# Reading an antibody interface on a PemK/MazF toxin

The target was a PemK/MazF family toxin from a type II toxin-antitoxin system of the PVC group of bacteria.

Target sequence: MPRANPGEVWIVDLGLAAKVRPCLILGDYPKDDELALVIIVPHTTAVRNNRWEVSIPKTFLKTGVFHLQQLQAVPVVRLQRRIGELTEEELRLVRSKLSELLHLAPPAT

Starting antibody Fv: VH: EVQLVESGGGLVQPGGSLRLSCAASEFTLSSYYISWVRQAPGKGLEWVSVIYTRGDTDYADSVKGRFTISRDNSKNTLYLQMNSLRAEDTGVYYCAREQLPSLFYWGQGTLVTVSS VL: DIQMTQSPSSLSASVGDRVTITCQASQDISEYLNWYQQKPGKAPKLLIFDADTLQTGVPSRFSASGSGTDFTFTISSLQPEDIATYYCHQSFQSFQTFGQGTRLEIK

The site centred on a strand running from Gln80 to Glu85, with two arginines, Arg81 and Arg82, preceding the hydrophobic Ile83. It also included Glu8, the nonpolar Ile11 and Val20, and a loop from Thr59 to Lys62.

Antibody residues are labelled VH or VL and numbered sequentially along each chain; unlabelled residues belong to the target. Each candidate was built on the best design so far, the parent sequence. All structures and outcomes here were computed, and none was measured.

## 1. VH Asp56Glu + VL Tyr32Ile

There was reason to expect weaker binding from VH Asp56Glu + VL Tyr32Ile. The longer acid in CDR-H2 kept the salt bridge to Arg82 but came close to Glu8, a possible source of repulsion. In CDR-L1, isoleucine still touched Ile11, though without tyrosine's broad ring.

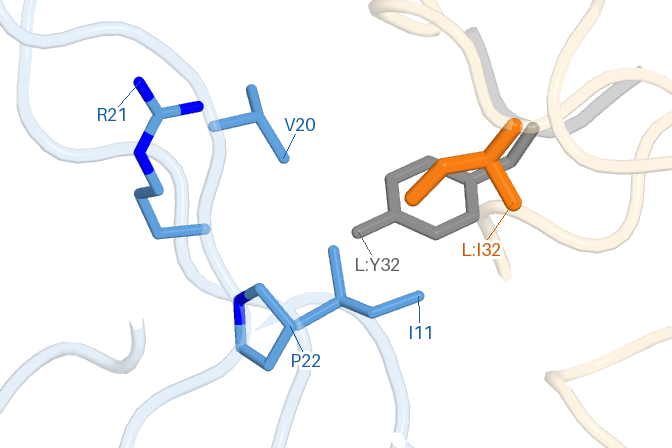
VL Tyr32Ile near Ile11 and Val20, with the old side chain gray, the new one orange and target residues blue. Throughout, dashed lines are the polar contacts of just the one model drawn; the discussion ignores those that don't recur across predictions.

## 2. VL Tyr32Asp + VL Ser94Asn

Introducing VL Tyr32Asp + VL Ser94Asn was predicted to lower affinity sharply. The complex could not be modelled with confidence, so the new contacts were unknown. VL Ser94 had only grazed Gln80 and Arg81, whereas VL Tyr32 had rested on Ile11, making a charge beside that nonpolar residue the likelier problem.

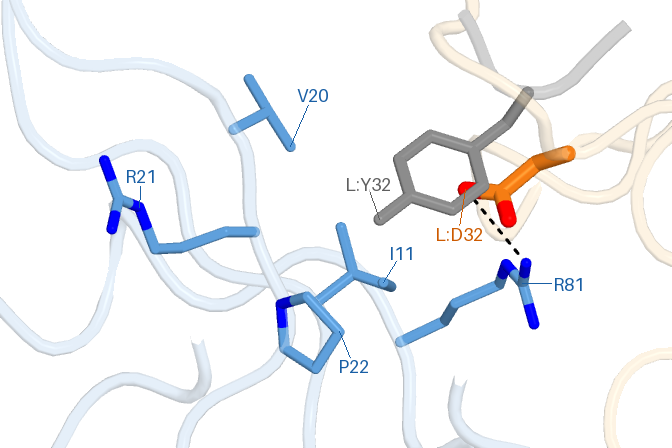
VL Tyr32Asp near Ile11, Val20 and Arg21.

## 3. VH Tyr32Asn + VL Ser91Glu

Judged against the parent sequence, VH Tyr32Asn + VL Ser91Glu left predicted binding about the same. The glutamate in CDR-L3 kept the backbone hydrogen bond to Arg81 and added packing there, while VL Glu31 paired with Lys62. However, VH residues 32, 99 and 100 all lost their hold on Thr59. Gains and losses may have cancelled, and the parent was kept.

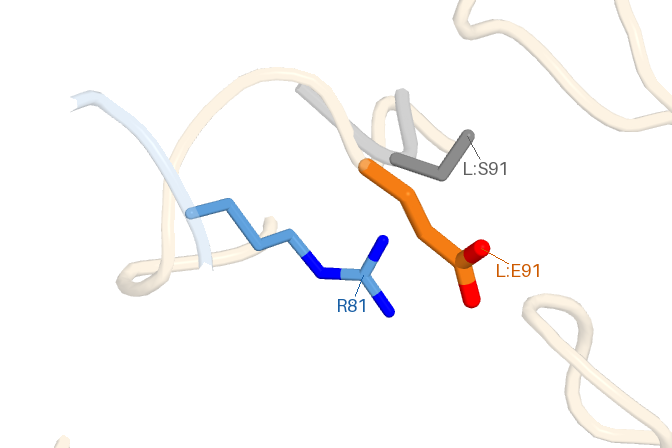
VL Ser91Glu beside Arg81.

## 4. VH Tyr33Arg + VL Asp50Thr

VH Tyr33Arg + VL Asp50Thr was expected to weaken binding. The CDR-H1 tyrosine had lain across Arg82, Ile83 and Gly84; arginine held only Ile83 and brought positive charge near Arg81. In CDR-L2, threonine reduced a salt bridge with Lys62 to a hydrogen bond, although VL Glu31 picked up that lysine. VH Arg54 also lost its bridge to Glu8.

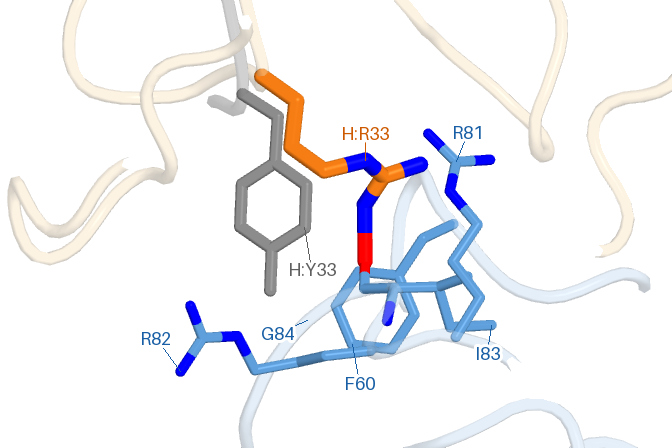
VH Tyr33Arg against Arg81, Arg82, Ile83 and Gly84.

## 5. VL Phe92Tyr + VL Ser94Gln

Introducing VL Phe92Tyr + VL Ser94Gln raised the predicted affinity, and this candidate became the parent. Tyrosine covered Ile11, Val20 and Gln80 as phenylalanine had, and glutamine remained at the fringe of Gln80 and Arg81. These unchanged contacts did not explain the gain.

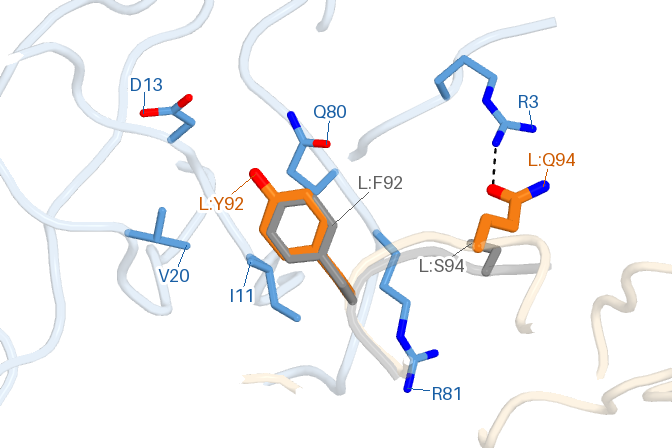
VL Phe92Tyr + VL Ser94Gln near Ile11, Val20, Gln80 and Arg81.

## 6. VH Thr53Leu + VH Leu100Ile

Relative to the new parent, VH Thr53Leu + VH Leu100Ile diminished predicted binding. Leucine could touch Glu85 but not hydrogen-bond to it as threonine had. VH Tyr33 also lost a bond to Glu85, though VH Arg54 gained a salt bridge there. In CDR-H3, isoleucine kept the backbone bond to Thr59 but no longer reached Leu61 or Lys62, perhaps because it branches closer to the backbone.

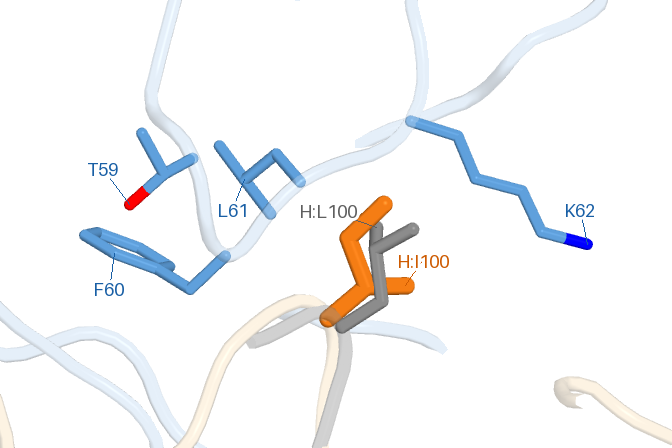
VH Leu100Ile beside the loop from Thr59 to Lys62.

## 7. VH Tyr33Trp + VH Pro101Ala

Much weaker binding was to be expected from VH Tyr33Trp + VH Pro101Ala. Tryptophan still covered Arg82 through Gly84, without tyrosine's hydrogen bonds to Gly84 and Glu85. Alanine gave up proline's contact with Ile83, and its CDR-H3 neighbours let go of Thr59. The bulkier ring, the altered loop or both could have been responsible.

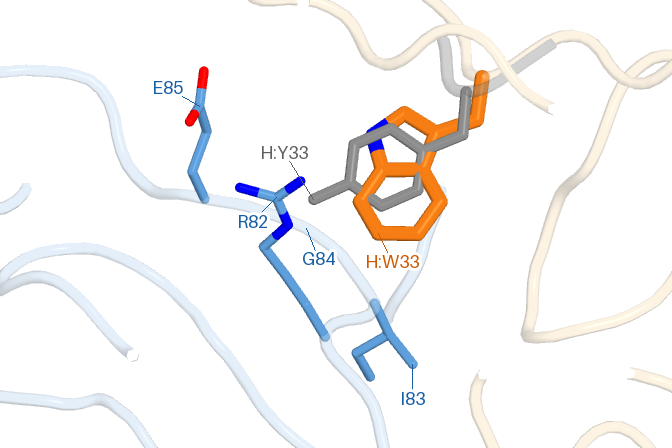
VH Tyr33Trp over Arg82, Ile83, Gly84 and Glu85.

## 8. VH Leu100Thr + VL Tyr32Asp

Putting VH Leu100Thr + VL Tyr32Asp into the binder greatly lowered its computed affinity. Threonine bonded to the Thr59 backbone but abandoned Leu61 and Lys62, while aspartate scarcely reached Ile11. The antibody shifted, losing packing on Thr59 and the salt bridge from VL Asp50 to Lys62. Stripping two hydrophobic contacts at once probably loosened the fit.

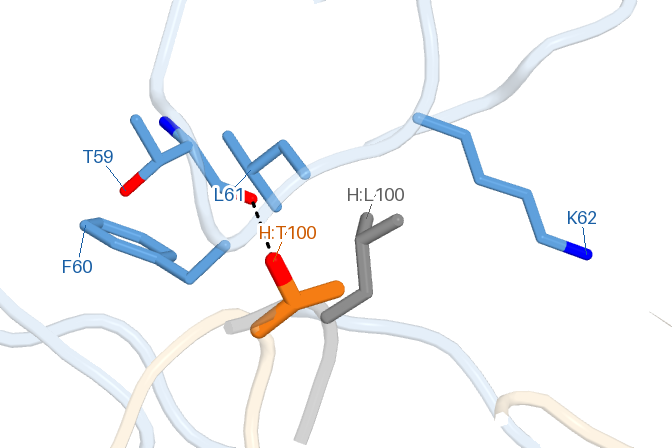
VH Leu100Thr beside Thr59, Leu61 and Lys62.

## 9. VH Tyr33Phe + VL Gln93Val

Compared with the parent, VH Tyr33Phe + VL Gln93Val improved predicted binding, and both substitutions were carried forward. Phenylalanine kept the packing on Arg82 through Gly84, so the hydroxyl's hydrogen bonds appeared dispensable. VH Arg54 gained a salt bridge to Glu85, though that had also happened in weaker candidates. The valine stayed peripheral, and the contacts did not settle which substitution helped.

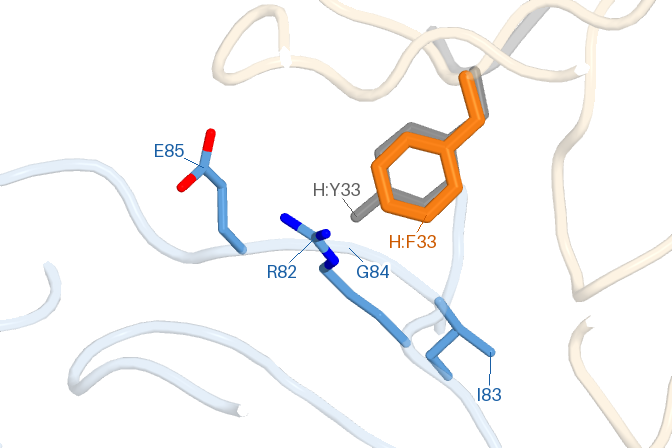
VH Tyr33Phe over Arg82, Ile83, Gly84 and Glu85.

## 10. VH Arg54Met + VL Val93Thr

There were grounds to expect that VH Arg54Met + VL Val93Thr would weaken binding. The arginine had bridged both Glu8 and Glu85 and hydrogen-bonded to the Pro6 backbone. Methionine merely leaned on Glu85. Since VL position 93 hardly met the target either way, the lost polar network was the more plausible cause.

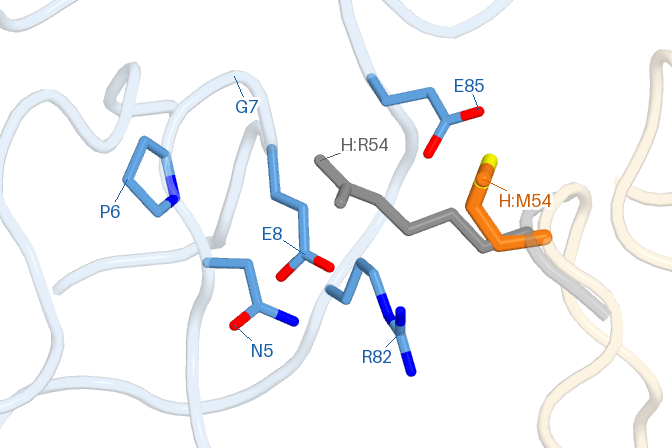
VH Arg54Met among Pro6, Glu8, Arg82 and Glu85.

## 11. VH Asp56Leu + VL Ser30Glu

Introducing VH Asp56Leu + VL Ser30Glu was predicted to cut affinity severely. Leucine erased the salt bridge to Arg82 and made almost no contact in return. Glutamate touched Val20 as serine had, but set a charge against a nonpolar side chain. VH Arg54 also lost packing on Glu8, and VH Leu100 its backbone bond to Thr59.

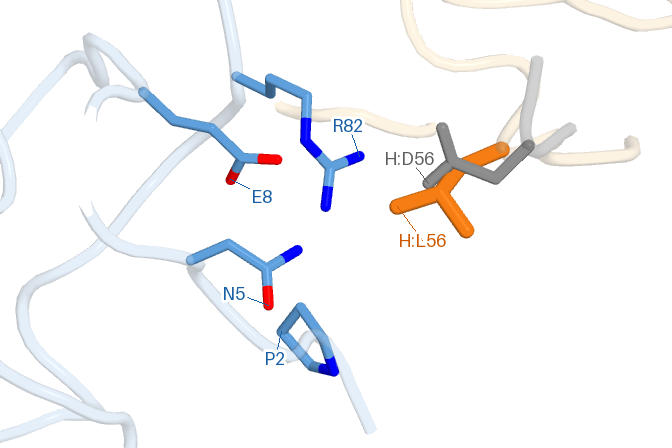
VH Asp56Leu near Asn5, Glu8 and Arg82.

## 12. VH Phe33Met + VL Tyr92His

Judged against the parent, VH Phe33Met + VL Tyr92His greatly diminished modelled binding. Methionine retained only Ile83 of the three residues the ring had covered. The smaller, more polar histidine kept Gln80 but left Ile11 and Val20. Two broad contacts thus shrank together, and VH Arg54 lost its salt bridge to Glu85.

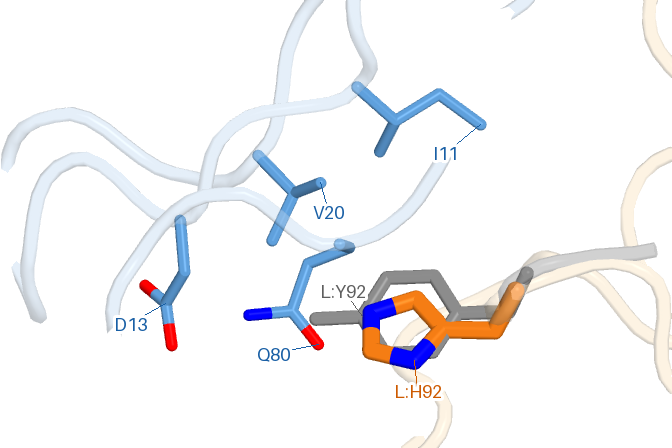
VL Tyr92His near Ile11, Val20 and Gln80.

## 13. VH Phe33Tyr + VH Arg54Tyr

VH Phe33Tyr + VH Arg54Tyr was expected to make binding far weaker. Restoring the tyrosine at VH position 33 recovered its hydrogen bonds to Gly84 and Glu85. At VH position 54, tyrosine only rested on Glu85, forfeiting both salt bridges and the bond to Pro6. As with methionine, a neutral residue seemed a poor match for two target acids.

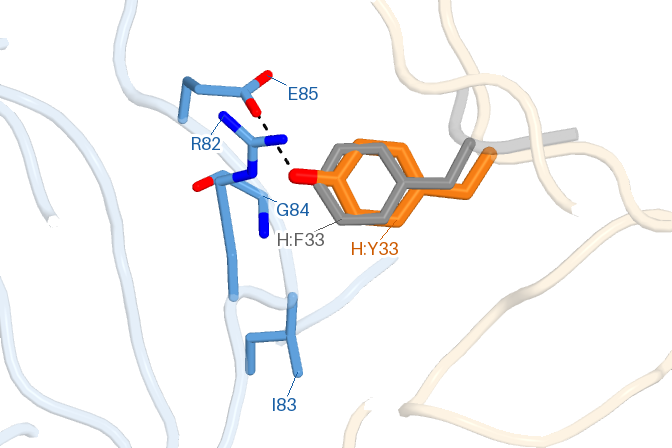
VH Phe33Tyr over Arg82, Ile83, Gly84 and Glu85.

## 14. VH Tyr52Phe + VL Tyr92His

Introducing VH Tyr52Phe + VL Tyr92His lowered the predicted affinity. The CDR-H2 phenylalanine stayed on Arg82 and also touched Pro2. Histidine held Val20 and Gln80 this time but again missed Ile11, a plausible cost. A backbone bond appeared between VL Gln94 and Gln80, while the one between VH Leu100 and Thr59 disappeared.

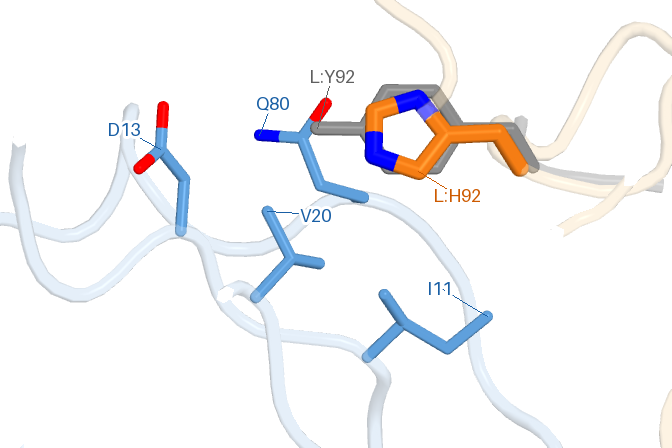
VL Tyr92His beside Ile11, Asp13, Val20 and Gln80.

## 15. VH Thr53Glu + VL Tyr92Ser

Set against the parent, VH Thr53Glu + VL Tyr92Ser conferred much poorer predicted binding. Glutamate bonded to the backbone of Glu85 but put two negative charges side by side. Serine hydrogen-bonded to Gln80 yet was too short to cover Ile11 and Val20. The new bonds apparently could not repay the repulsion and lost packing.

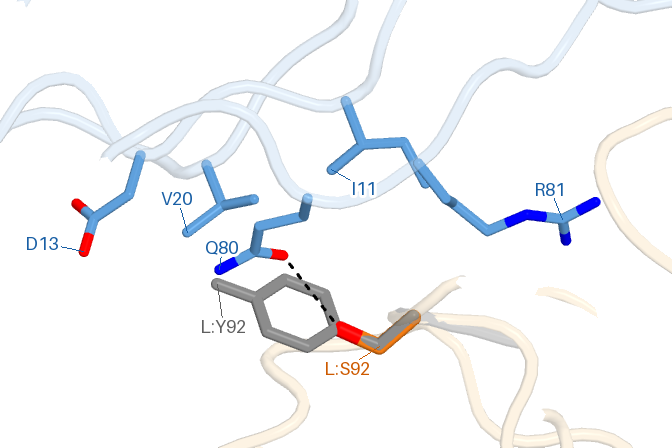
VL Tyr92Ser near Ile11, Val20 and Gln80.

## 16. VH Phe33Tyr + VH Tyr52Glu

There was reason to expect little change in binding from VH Phe33Tyr + VH Tyr52Glu. Glutamate exchanged ring packing on Arg82 for a salt bridge, and arginine can suit either kind of partner. The restored tyrosine kept its footprint and bonded to the backbone of Arg82 and Gly84. The parent stayed in place.

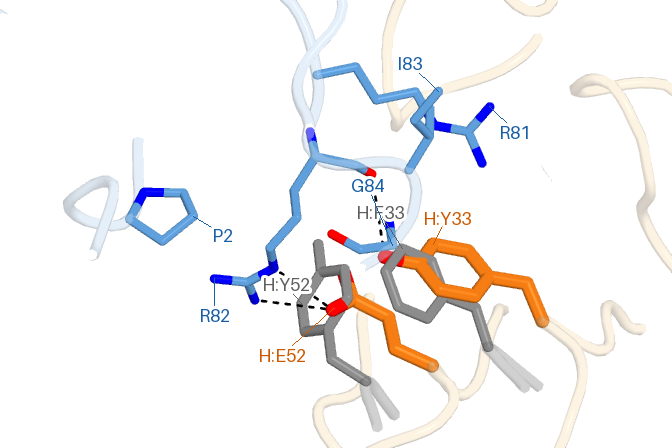
VH Phe33Tyr + VH Tyr52Glu around Arg82, Ile83 and Gly84.

## 17. VH Pro101Ala + VL Thr53Asp

Introducing VH Pro101Ala + VL Thr53Asp raised the computed affinity, making this the new parent. The CDR-L2 threonine had made no lasting contact, whereas aspartate joined VL Asp50 in pairing with Lys62. Alanine only brushed Ile83, so the added salt bridge was the likelier benefit. Its tolerance here also cast suspicion on the tryptophan in candidate 7.

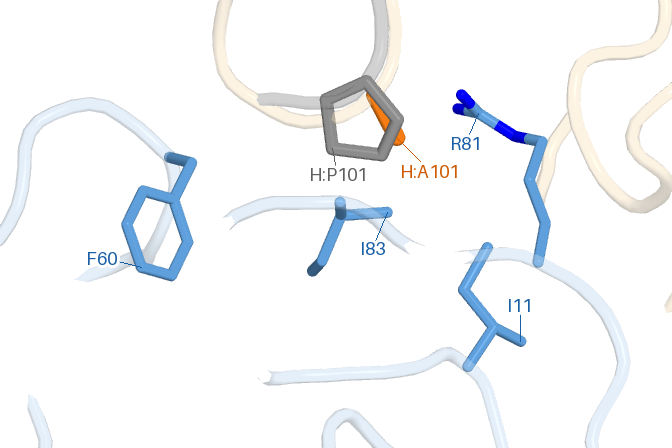
VH Pro101Ala near Arg81 and Ile83.

## 18. VH Asp56Glu + VL Tyr32Pro

Judged against that parent, VH Asp56Glu + VL Tyr32Pro reduced predicted binding. As in candidate 1, glutamate kept Arg82 but approached the like-charged Glu8. Proline still touched Ile11, with less surface to offer and a more constrained backbone. Both tests of this glutamate also removed VL Tyr32, so the two effects could not be separated.

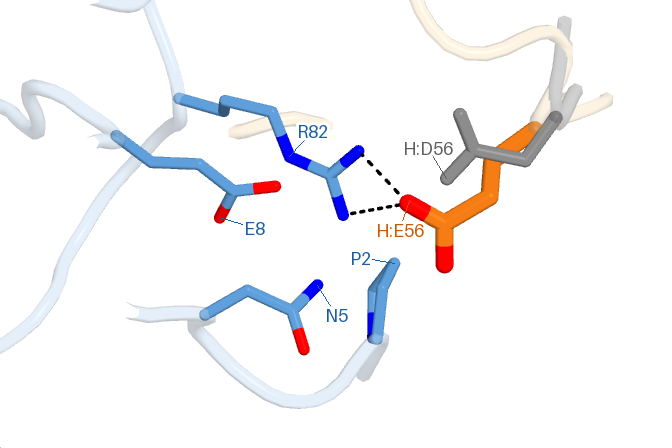
VH Asp56Glu between Glu8 and Arg82.

## The final design

Candidate 17 was the best overall, with a confidently modelled interface and far stronger predicted binding than the start. It carried VH Tyr33Phe + VH Pro101Ala + VL Thr53Asp + VL Phe92Tyr + VL Gln93Val + VL Ser94Gln.

Final sequence: VH: EVQLVESGGGLVQPGGSLRLSCAASEFTLSSYFISWVRQAPGKGLEWVSVIYTRGDTDYADSVKGRFTISRDNSKNTLYLQMNSLRAEDTGVYYCAREQLASLFYWGQGTLVTVSS VL: DIQMTQSPSSLSASVGDRVTITCQASQDISEYLNWYQQKPGKAPKLLIFDADDLQTGVPSRFSASGSGTDFTFTISSLQPEDIATYYCHQSYVQFQTFGQGTRLEIK

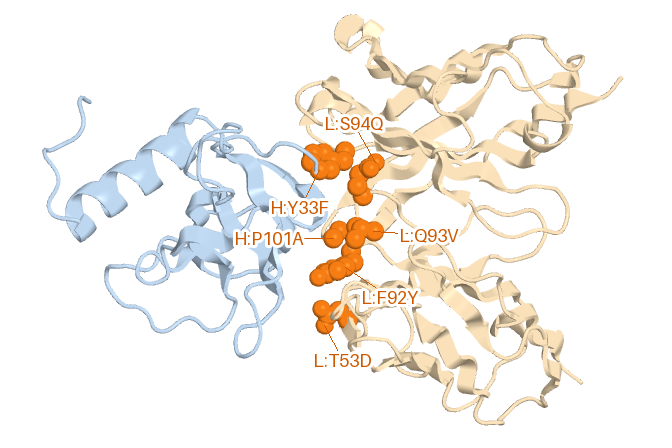
The final complex, with the target pale blue, the binder pale orange and the side chains that differ from the start as orange spheres.

## What this target wants from a binder

The predictions favored a six-membered aromatic ring at VH position 33, lying across Arg82 through Gly84, and tyrosines at VL positions 32 and 92 to cover the patch around Ile11. Leucine at VH position 100 suited the loop ending at Lys62.

Around that packing, they favored matched charges: VH Arg54 for Glu8 and Glu85, the short VH Asp56 for Arg82, and VL Asp50 and VL Asp53 for Lys62. VH Thr53 supplied a neutral hydrogen bond to Glu85, while VH Glu98, never varied, paired with Arg81. VH position 52 appeared to accept either tyrosine or glutamate.

Because substitutions came in pairs, these preferences remain inferences. The predictions argued against shrinking the hydrophobic contacts, putting acids beside Ile11 or Val20, removing the charges at VH positions 54 and 56, and bringing like charges up to Glu8, Arg81 or Glu85.